Minibinder variants against a bacterial thioesterase domain-containing protein

The target is a bacterial thioesterase domain-containing protein.

Target sequence: MADDPTPDSPFPLASGTSLDQTLGIQYVEVSGDRVVATMPVGPRVHQPMGVLHGGASVVLAESVASVGATSAALPEKVAMGMEINANHLRSVREGLLRATATPLHNGRTTAVWEVRIEDERERLVCVSRVTLALVAADKR

Starting binder sequence: RKAKIEIFFTEEEARKKYDELGATFVETMYKAPGSFLSKFVTKDGRLVFLMGTWGQYILIVFDKN

The predicted pose of the binder on its target:
């Protein structure tokens, strides 16, 4: 039996500096059928040659897909990432990326979401497919 | 199932909003490095979820049913 006399906090207390050091991902729209977020491209996410690190694009894609799939599965289930693939189609040095996540499949135990990341001219920078496991949210 | 979703960048802003809704914390559904999901219920029975992801807090408020 999990006998915890101290209830969990509703959220971790974060120092402002720790949160301010994230990748700068900013959600613009969140729903069960669409998530839009932005991420600035600058030194924080550059690879050594001074262009956007493909790994940063992958973090953005996984983040928006996870939020979308969980939003679609609540209140019954939540999403946990299983697999992500990404195709990096365009180099970006600076500016604001815009990621749009939409579902390809919202199933009983799995969800698959497509994420398109575009630059400020709406040119495709990265396309990803994210597979997520849907697990029960209710602890009973 | 219709939900209203608001995005906050600080714990304090998110706390202020769910306090305004009269939402009472029920449980943390999960917690992992860099993310969590917490469940609340308002006095009028609406389910409220707070999702923390990569430095943002997403509050999801379901309509009464």
């Amino acid at each position: 039996m999990a006998d915890d006399p101290t209830p969990d906090s509703p959220f971790p207390l974060a120092s402002g500096t720790s949160l301010d050091q994230t990748l700068g991902i900013q959600y613009v729209e969140v729903s069960g059928d669409r998530v839009v977020a932005t991420m600035p491209v600058g030194p924080r996410v550059h690879q050594p040659m001074g262009v956007l690190h493909g790994g940063a694009s992958v973090v953005l894609a996984e983040s928006v897909a996870s939020v979308g799939a969980t939003s679609a599965a609540l209140p019954e289930k939540v999403a946990m990432g299983m697999e992500i693939n990404a195709n990096h189609l365009r180099s970006v040095r600076e500016g604001l990326l815009r990621a749009t996540a939409t579902p390809l499949h919202n199933g009983r135990t799995t969800a698959v979401w497509e994420v398109r990341i575009e630059d400020e001219r709406e040119r495709l920078v990265c396309v990803s497919r994210v597979t997520l496991a849907l697990v029960a949210a209710d602890k009973r | 199932r219709k939900a209203k979703i608001e995005i906050f960048f600080t714990e304090e802003e998110a706390r202020k909003k769910y306090d305004e809704l009269g939402a009472t914390f029920v449980e943390t559904m999960y917690k992992a490095p860099g993310s969590f999901l917490s469940k609340f219920v308002t006095k009028d029975g609406r389910l409220v979820f707070l999702m923390g992801t990569w430095g943002q807090y997403i509050l999801i408020v379901f309509d009464k049913n």

None of these binders has been made or assayed, so every structure and binding effect is computed rather than measured.

Trial 1. Predicted affinity for the binder edit Phe40→Trp: about the same as the parent sequence, meaning the best design so far. On binder strand 2's neighbour in sequence, strand 3, Phe40 rests against target Pro10, and the larger indole also reaches target Phe11. Binder Phe36 loses Phe11 and binder Thr28 loses a hydrogen bond, so gains and losses may cancel. The edit is not kept.

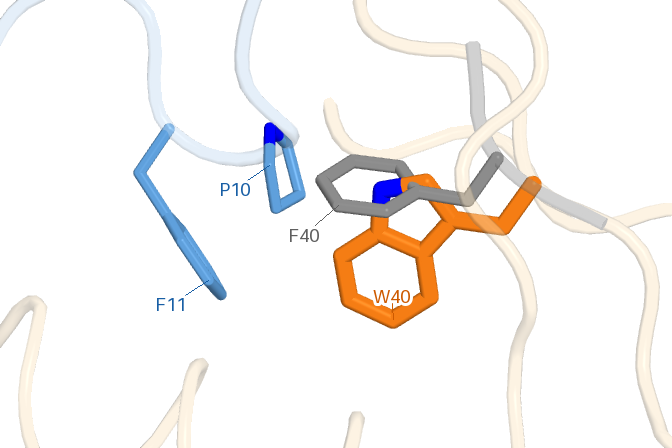
Phe40→Trp beside target Pro10 and Phe11, with the old side chain gray, the new one orange and target residues blue. In every panel, a dashed line is a polar contact in that particular model; the text goes by what most predictions agree on, which may be fewer bonds.

Trial 2. Arg1→Met in the binder is expected to leave affinity essentially intact. The N-terminal arginine hydrogen-bonds to the backbone of target Ala72 and Leu74, whereas methionine lies against target Pro75. Nonpolar contact seems to substitute for polar contact here, and the parent sequence stays.

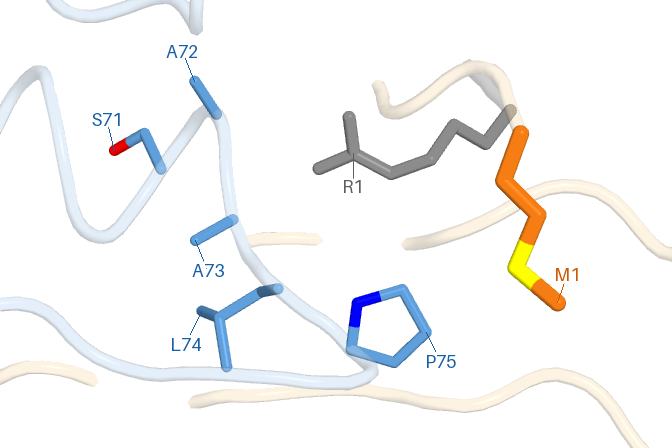
Arg1→Met near target Ala72, Leu74 and Pro75.

Trial 3. Grafting Arg1→Glu and Phe9→Leu onto the parent sequence leaves its modelled grip about the same. Glu1 gives up the arginine's hydrogen bonds and brings a negative charge close to target Glu76. In a binder loop, Phe9 only grazes target Gln26, and leucine makes no lasting contact. The apparently unfavorable charge has no clear cost, perhaps because a chain end can move. Neither edit is kept.

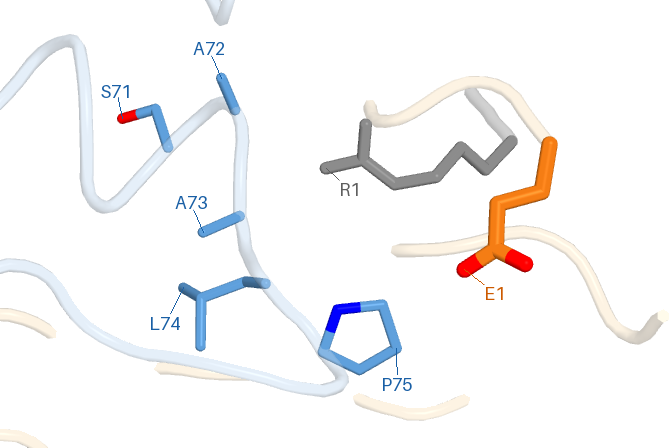
Arg1→Glu near target Ala72, Leu74 and Pro75.

Trial 4. The edit Ile58→Val is classed as affinity-neutral in the prediction. On binder strand 5, isoleucine touches target Val30 and Val67. Valine, one carbon smaller, retains only Val30, which suggests that reaching Val67 from here is dispensable. Ile58 stays.

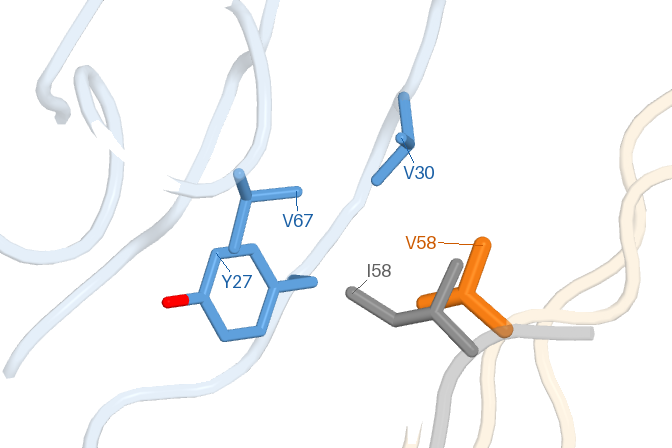
Ile58→Val with target Tyr27, Val30 and Val67.

Trial 5. Carrying Tyr18→Ile and Thr28→Ile, the binder is predicted to bind much like the parent sequence. On its helix, replacing the Tyr18 ring nearly removes that position's contact with target Phe11. On strand 2, Ile28 exchanges threonine's hydrogen bond to the target Ser9 backbone for packing against target Asp8 and Pro12. The effects could be individually small or offsetting, and the pair is set aside.

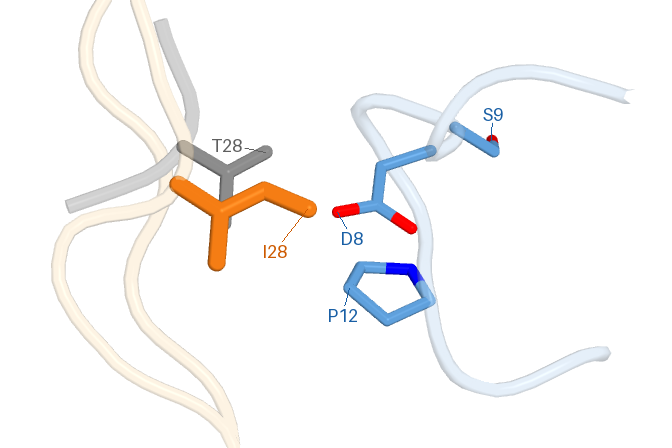
Thr28→Ile with target Asp8, Ser9 and Pro12.

Trial 6. Predicted affinity for Ile58→Met: no real departure from the parent sequence. The longer, flexible side chain keeps target Val30 and Val67 and adds target Tyr27. Meanwhile binder Met51 loses target Val67 and binder Tyr30 loses target Val78, so packing appears to be redistributed without net benefit. The edit is dropped.

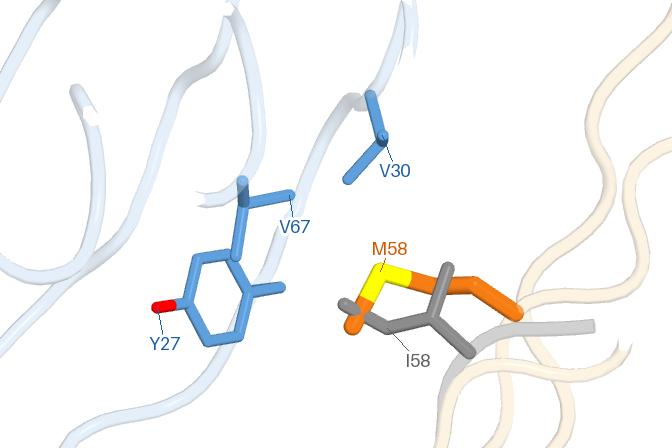
Ile58→Met with target Tyr27, Val30 and Val67.

Trial 7. Glu11→Gln in the binder helix is expected to leave affinity about where it is. Both side chains lie against target Phe11. They are similar in shape, so this contact probably depends little on charge. Glu11 stays.

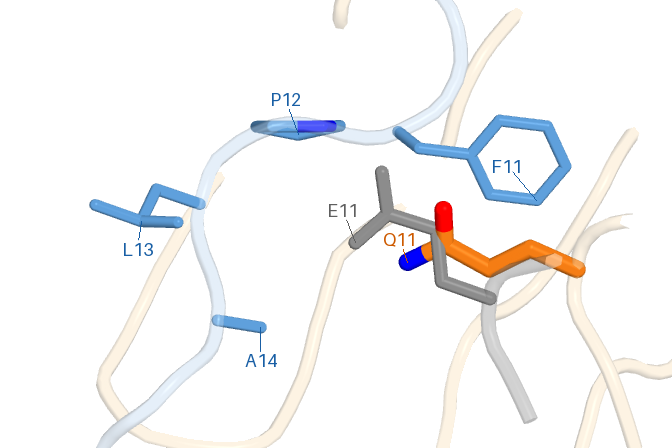
Glu11→Gln beside target Phe11, Pro12, Leu13 and Ala14.

Trial 8. Putting Tyr57→Phe into the parent sequence makes little difference to its computed hold on the target. This strand 5 residue meets target Phe11 with or without its hydroxyl, suggesting that the ring supplies the contact. Tyr57 is retained.

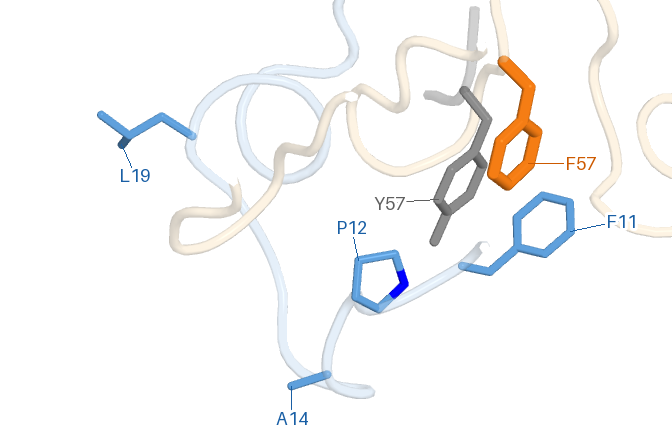
Tyr57→Phe with target Phe11, Pro12, Ala14 and Leu19.

Trial 9. The pair Met29→Trp and Leu37→Gln is predicted to be affinity-reducing. In the parent sequence, Met29 on strand 2 touches target Ala137, and Leu37 on strand 3 touches target Leu74. The variant cannot be placed reliably on the target, so its contacts are unknown. A bulky indole might crowd the interface, or a polar amide might suit Leu74 poorly, but neither edit can be singled out. Both are discarded.

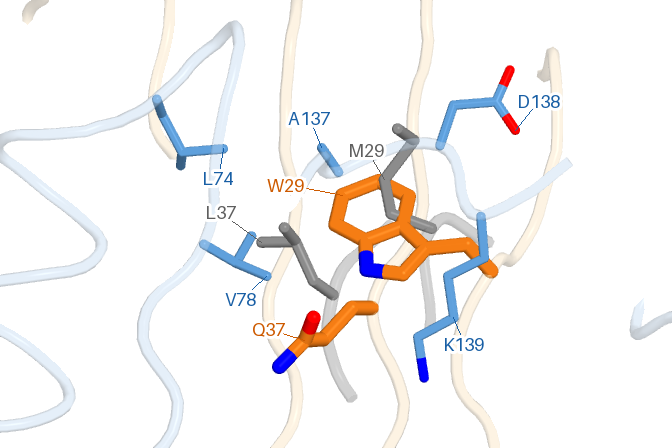
Met29→Trp and Leu37→Gln with target Leu74, Val78, Ala137, Asp138 and Lys139.

Trial 10. With Phe49→Tyr, the binder is roughly level with the parent sequence in predicted binding. Either ring on strand 4 covers target Leu74 and Pro75. The added hydroxyl seems to be accommodated without finding a partner, and Phe49 stays.

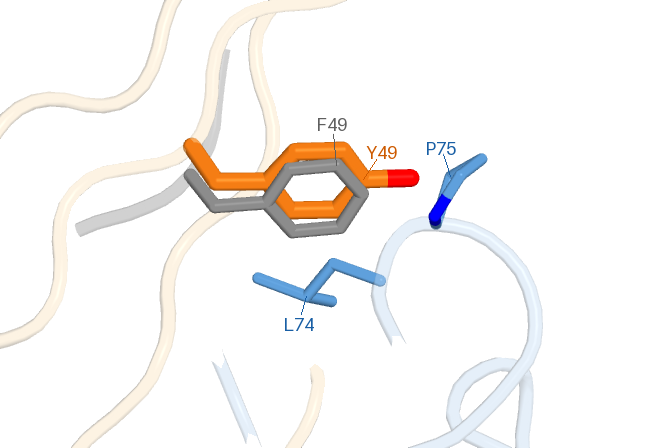
Phe49→Tyr beside target Leu74 and Pro75.

Trial 11. Predicted affinity for Trp54→Ser: a large improvement over the parent sequence. Despite its size, the tryptophan in this binder loop only brushes target Ser63. Serine fits against target Asp20 and Tyr27 and hydrogen-bonds to the backbone of target Ile25, while binder Thr53 also gains contact with Tyr27. Binder Gln56 gives up its own bond to Ile25, and binder Tyr30 loses target Val78. A small polar residue plausibly lets the loop settle where the indole cannot fit. Ser54 joins the parent sequence.

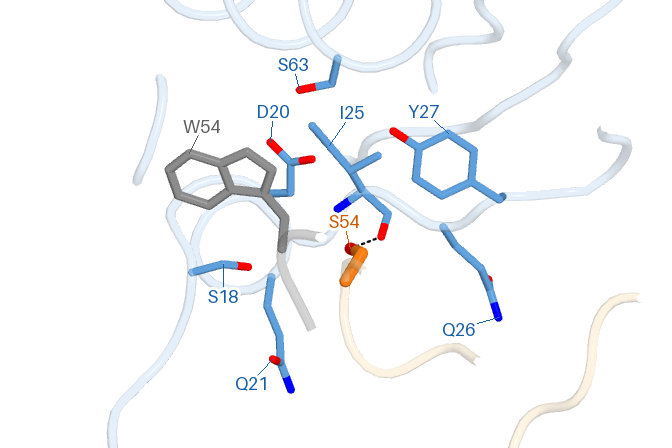
Trp54→Ser with target Asp20, Ile25, Tyr27 and Ser63.

Trial 12. Met51→Trp in the binder is expected to lower affinity. From strand 4, both residues contact Val67 and Thr70 on a target helix. Elsewhere some contacts form, including a hydrogen bond from binder Lys31 to the target Leu13 backbone, while binder Phe25 loses target Asp8. These changes do not readily explain the decline, though a rigid indole may fit the helix less well than flexible methionine. Met51 stays.

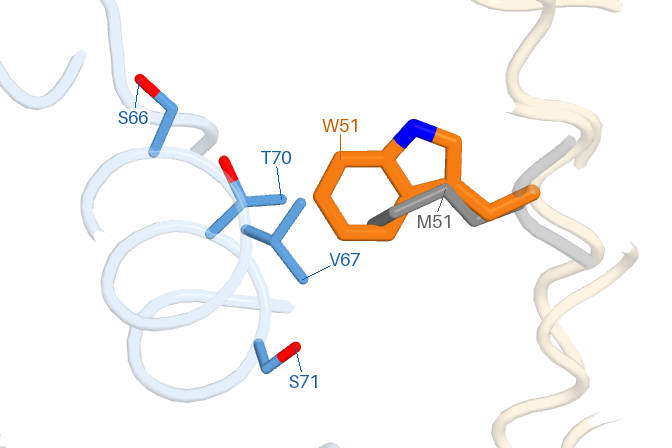
Met51→Trp beside target Ser66, Val67, Thr70 and Ser71.

Trial 13. Grafting Gln56→Asn onto the parent sequence greatly loosens its predicted grip. On binder strand 5, glutamine lies along target Gln26 and Tyr27 and hydrogen-bonds to the Tyr27 backbone. Asparagine preserves both interactions with Tyr27 but loses Gln26. Binder Ser54 also loses its bond to target Ile25, and binder Thr53 and Tyr18 lose target Tyr27 and Phe11, respectively. Shortening the side chain by one methylene may pull the neighboring loop out of position, a cost that new contacts elsewhere apparently cannot repay. Gln56 stays.

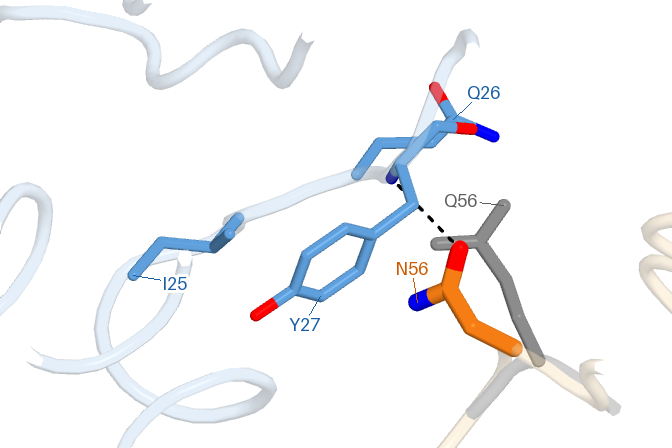
Gln56→Asn with target Ile25, Gln26 and Tyr27.

Trial 14. The pair Tyr18→Ile and Met29→Ile is classed as affinity-enhancing in the prediction. Binder Ile18 again retains only a trace of the contact with target Phe11. Binder Ile29 keeps methionine's contact with target Ala137, adds target Asp138, and forms a backbone-to-backbone hydrogen bond with target Arg140. Beta-branched isoleucine favors an extended backbone, which may help strand 2 meet the target's C-terminal stretch. Neither edit is tried alone, so the gain belongs to the pair, and both enter the parent sequence.

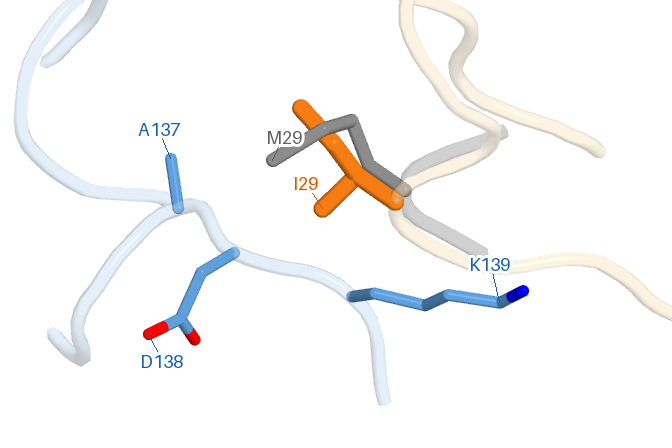
Met29→Ile beside target Ala137, Asp138 and Lys139.

Trial 15. Carrying Glu27→Asp, the binder is essentially unchanged from the parent sequence in computed binding. Glu27 on strand 2 only skims target Lys139, and the shorter aspartate has no persistent partner. The backbone bond between binder Ile29 and target Arg140 also disappears, suggesting that it is not essential. Glu27 stays.

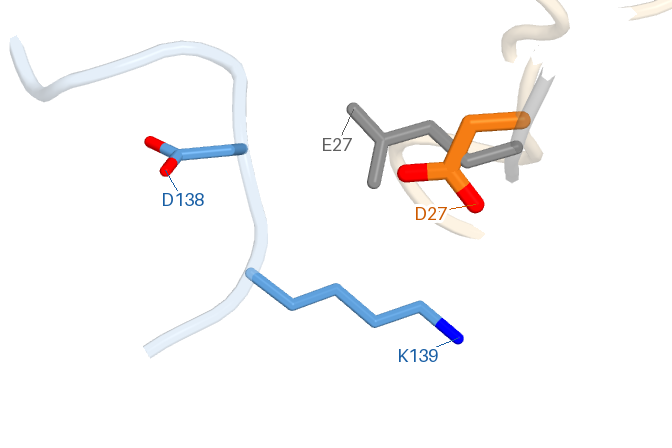
Glu27→Asp near target Asp138 and Lys139.

Trial 16. Predicted affinity for Glu27→Lys: on a par with the parent sequence. Reversing the charge replaces the faint contact with target Lys139 with a salt bridge to target Asp138. Binder Lys39 also pairs with Asp138, while binder Ile29 loses its bond to target Arg140. The salt bridges may bring little because charged groups must give up water to form them. The edit is not kept.

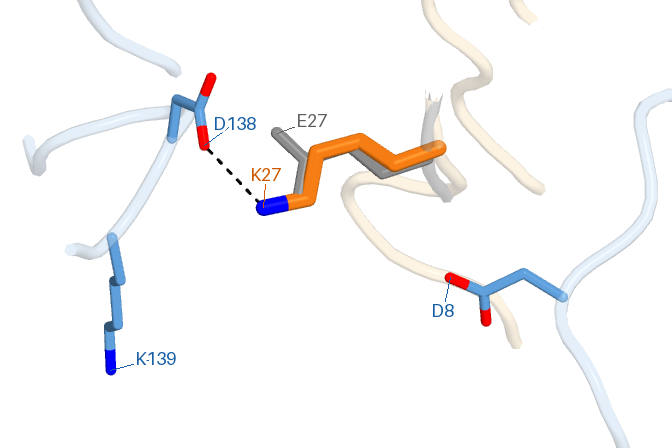
Glu27→Lys with target Asp8, Asp138 and Lys139.

Trial 17. Phe62→Leu in the binder is expected to leave affinity largely intact. The ring on strand 5 spans target Leu74 and Pro75, whereas leucine reaches only Pro75. New contacts from binder Ser38 to target Pro10 and binder Ile58 to target Tyr27 may compensate. Phe62 stays.

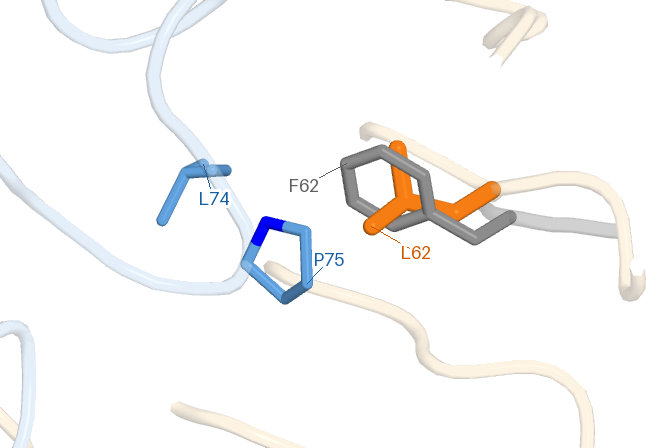
Phe62→Leu beside target Leu74 and Pro75.

Trial 18. Adding Ala32→Phe and Gln56→His to the parent sequence weakens its modelled hold. On binder strand 2, Ala32 is marginally in reach of target Leu13, and phenylalanine finds no stable contact. His56 preserves glutamine's packing with target Gln26 and Tyr27 and its hydrogen bond to the Tyr27 backbone. The contacts leave the decline unexplained, and either edit could be responsible. Neither is kept.

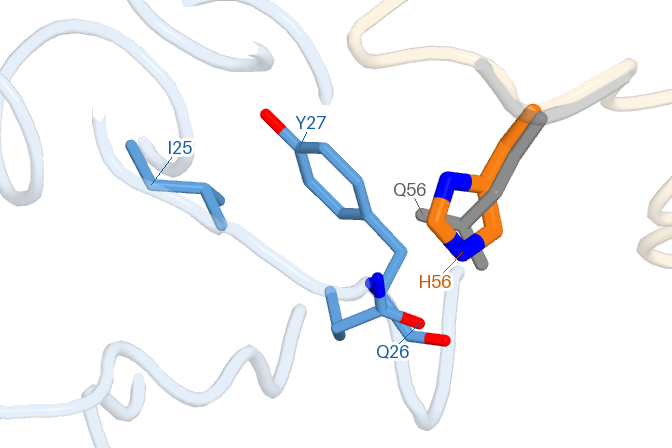
Gln56→His with target Ile25, Gln26 and Tyr27.

The best design overall is that of trial 14, which carries Tyr18→Ile, Met29→Ile and Trp54→Ser. It is predicted to bind far better than the starting sequence, and its interface is modelled with confidence.

Final binder sequence: RKAKIEIFFTEEEARKKIDELGATFVETIYKAPGSFLSKFVTKDGRLVFLMGTSGQYILIVFDKN

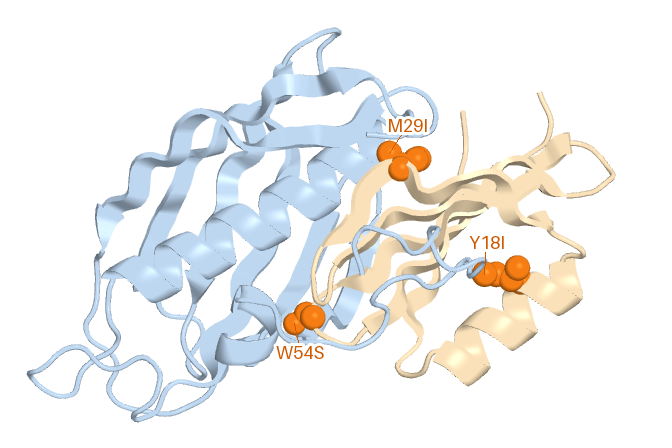
The final complex, with the target pale blue, the binder pale orange and the side chains from Tyr18→Ile, Met29→Ile and Trp54→Ser as orange spheres.

The predictions favor, above all, a close fit along target Ile25 to Tyr27. That means a small polar serine at binder position 54 and the full reach of glutamine at 56, both hydrogen-bonding to the target backbone. They also favor isoleucine at binder position 29, against the target stretch from Ala137 to Arg140, at least together with isoleucine at 18.

Much of the remaining modelled interface is nonpolar. Binder Phe25, Phe36, Phe40, Leu50 and Tyr57 gather around target Pro10 to Pro12. Binder Ile5, Ile7 and Ile58 meet target Val30, binder Met51 meets target Val67 and Thr70, and binder Leu37, Leu47, Phe49 and Phe62 cover the patch formed by target Leu74 and Pro75. Aromatic exchanges at binder positions 40, 49 and 57 and hydrophobic exchanges at 58 and 62 are tolerated without predicted gain, as are the charge changes tried at 1, 11 and 27.

The predictions argue against tryptophan at binder positions 51 and 54 and asparagine at 56. They also disfavor Trp29 with Gln37, and Phe32 with His56, each judged only as a pair. On this target, a side chain's fit appears to matter more than added bulk or an extra salt bridge.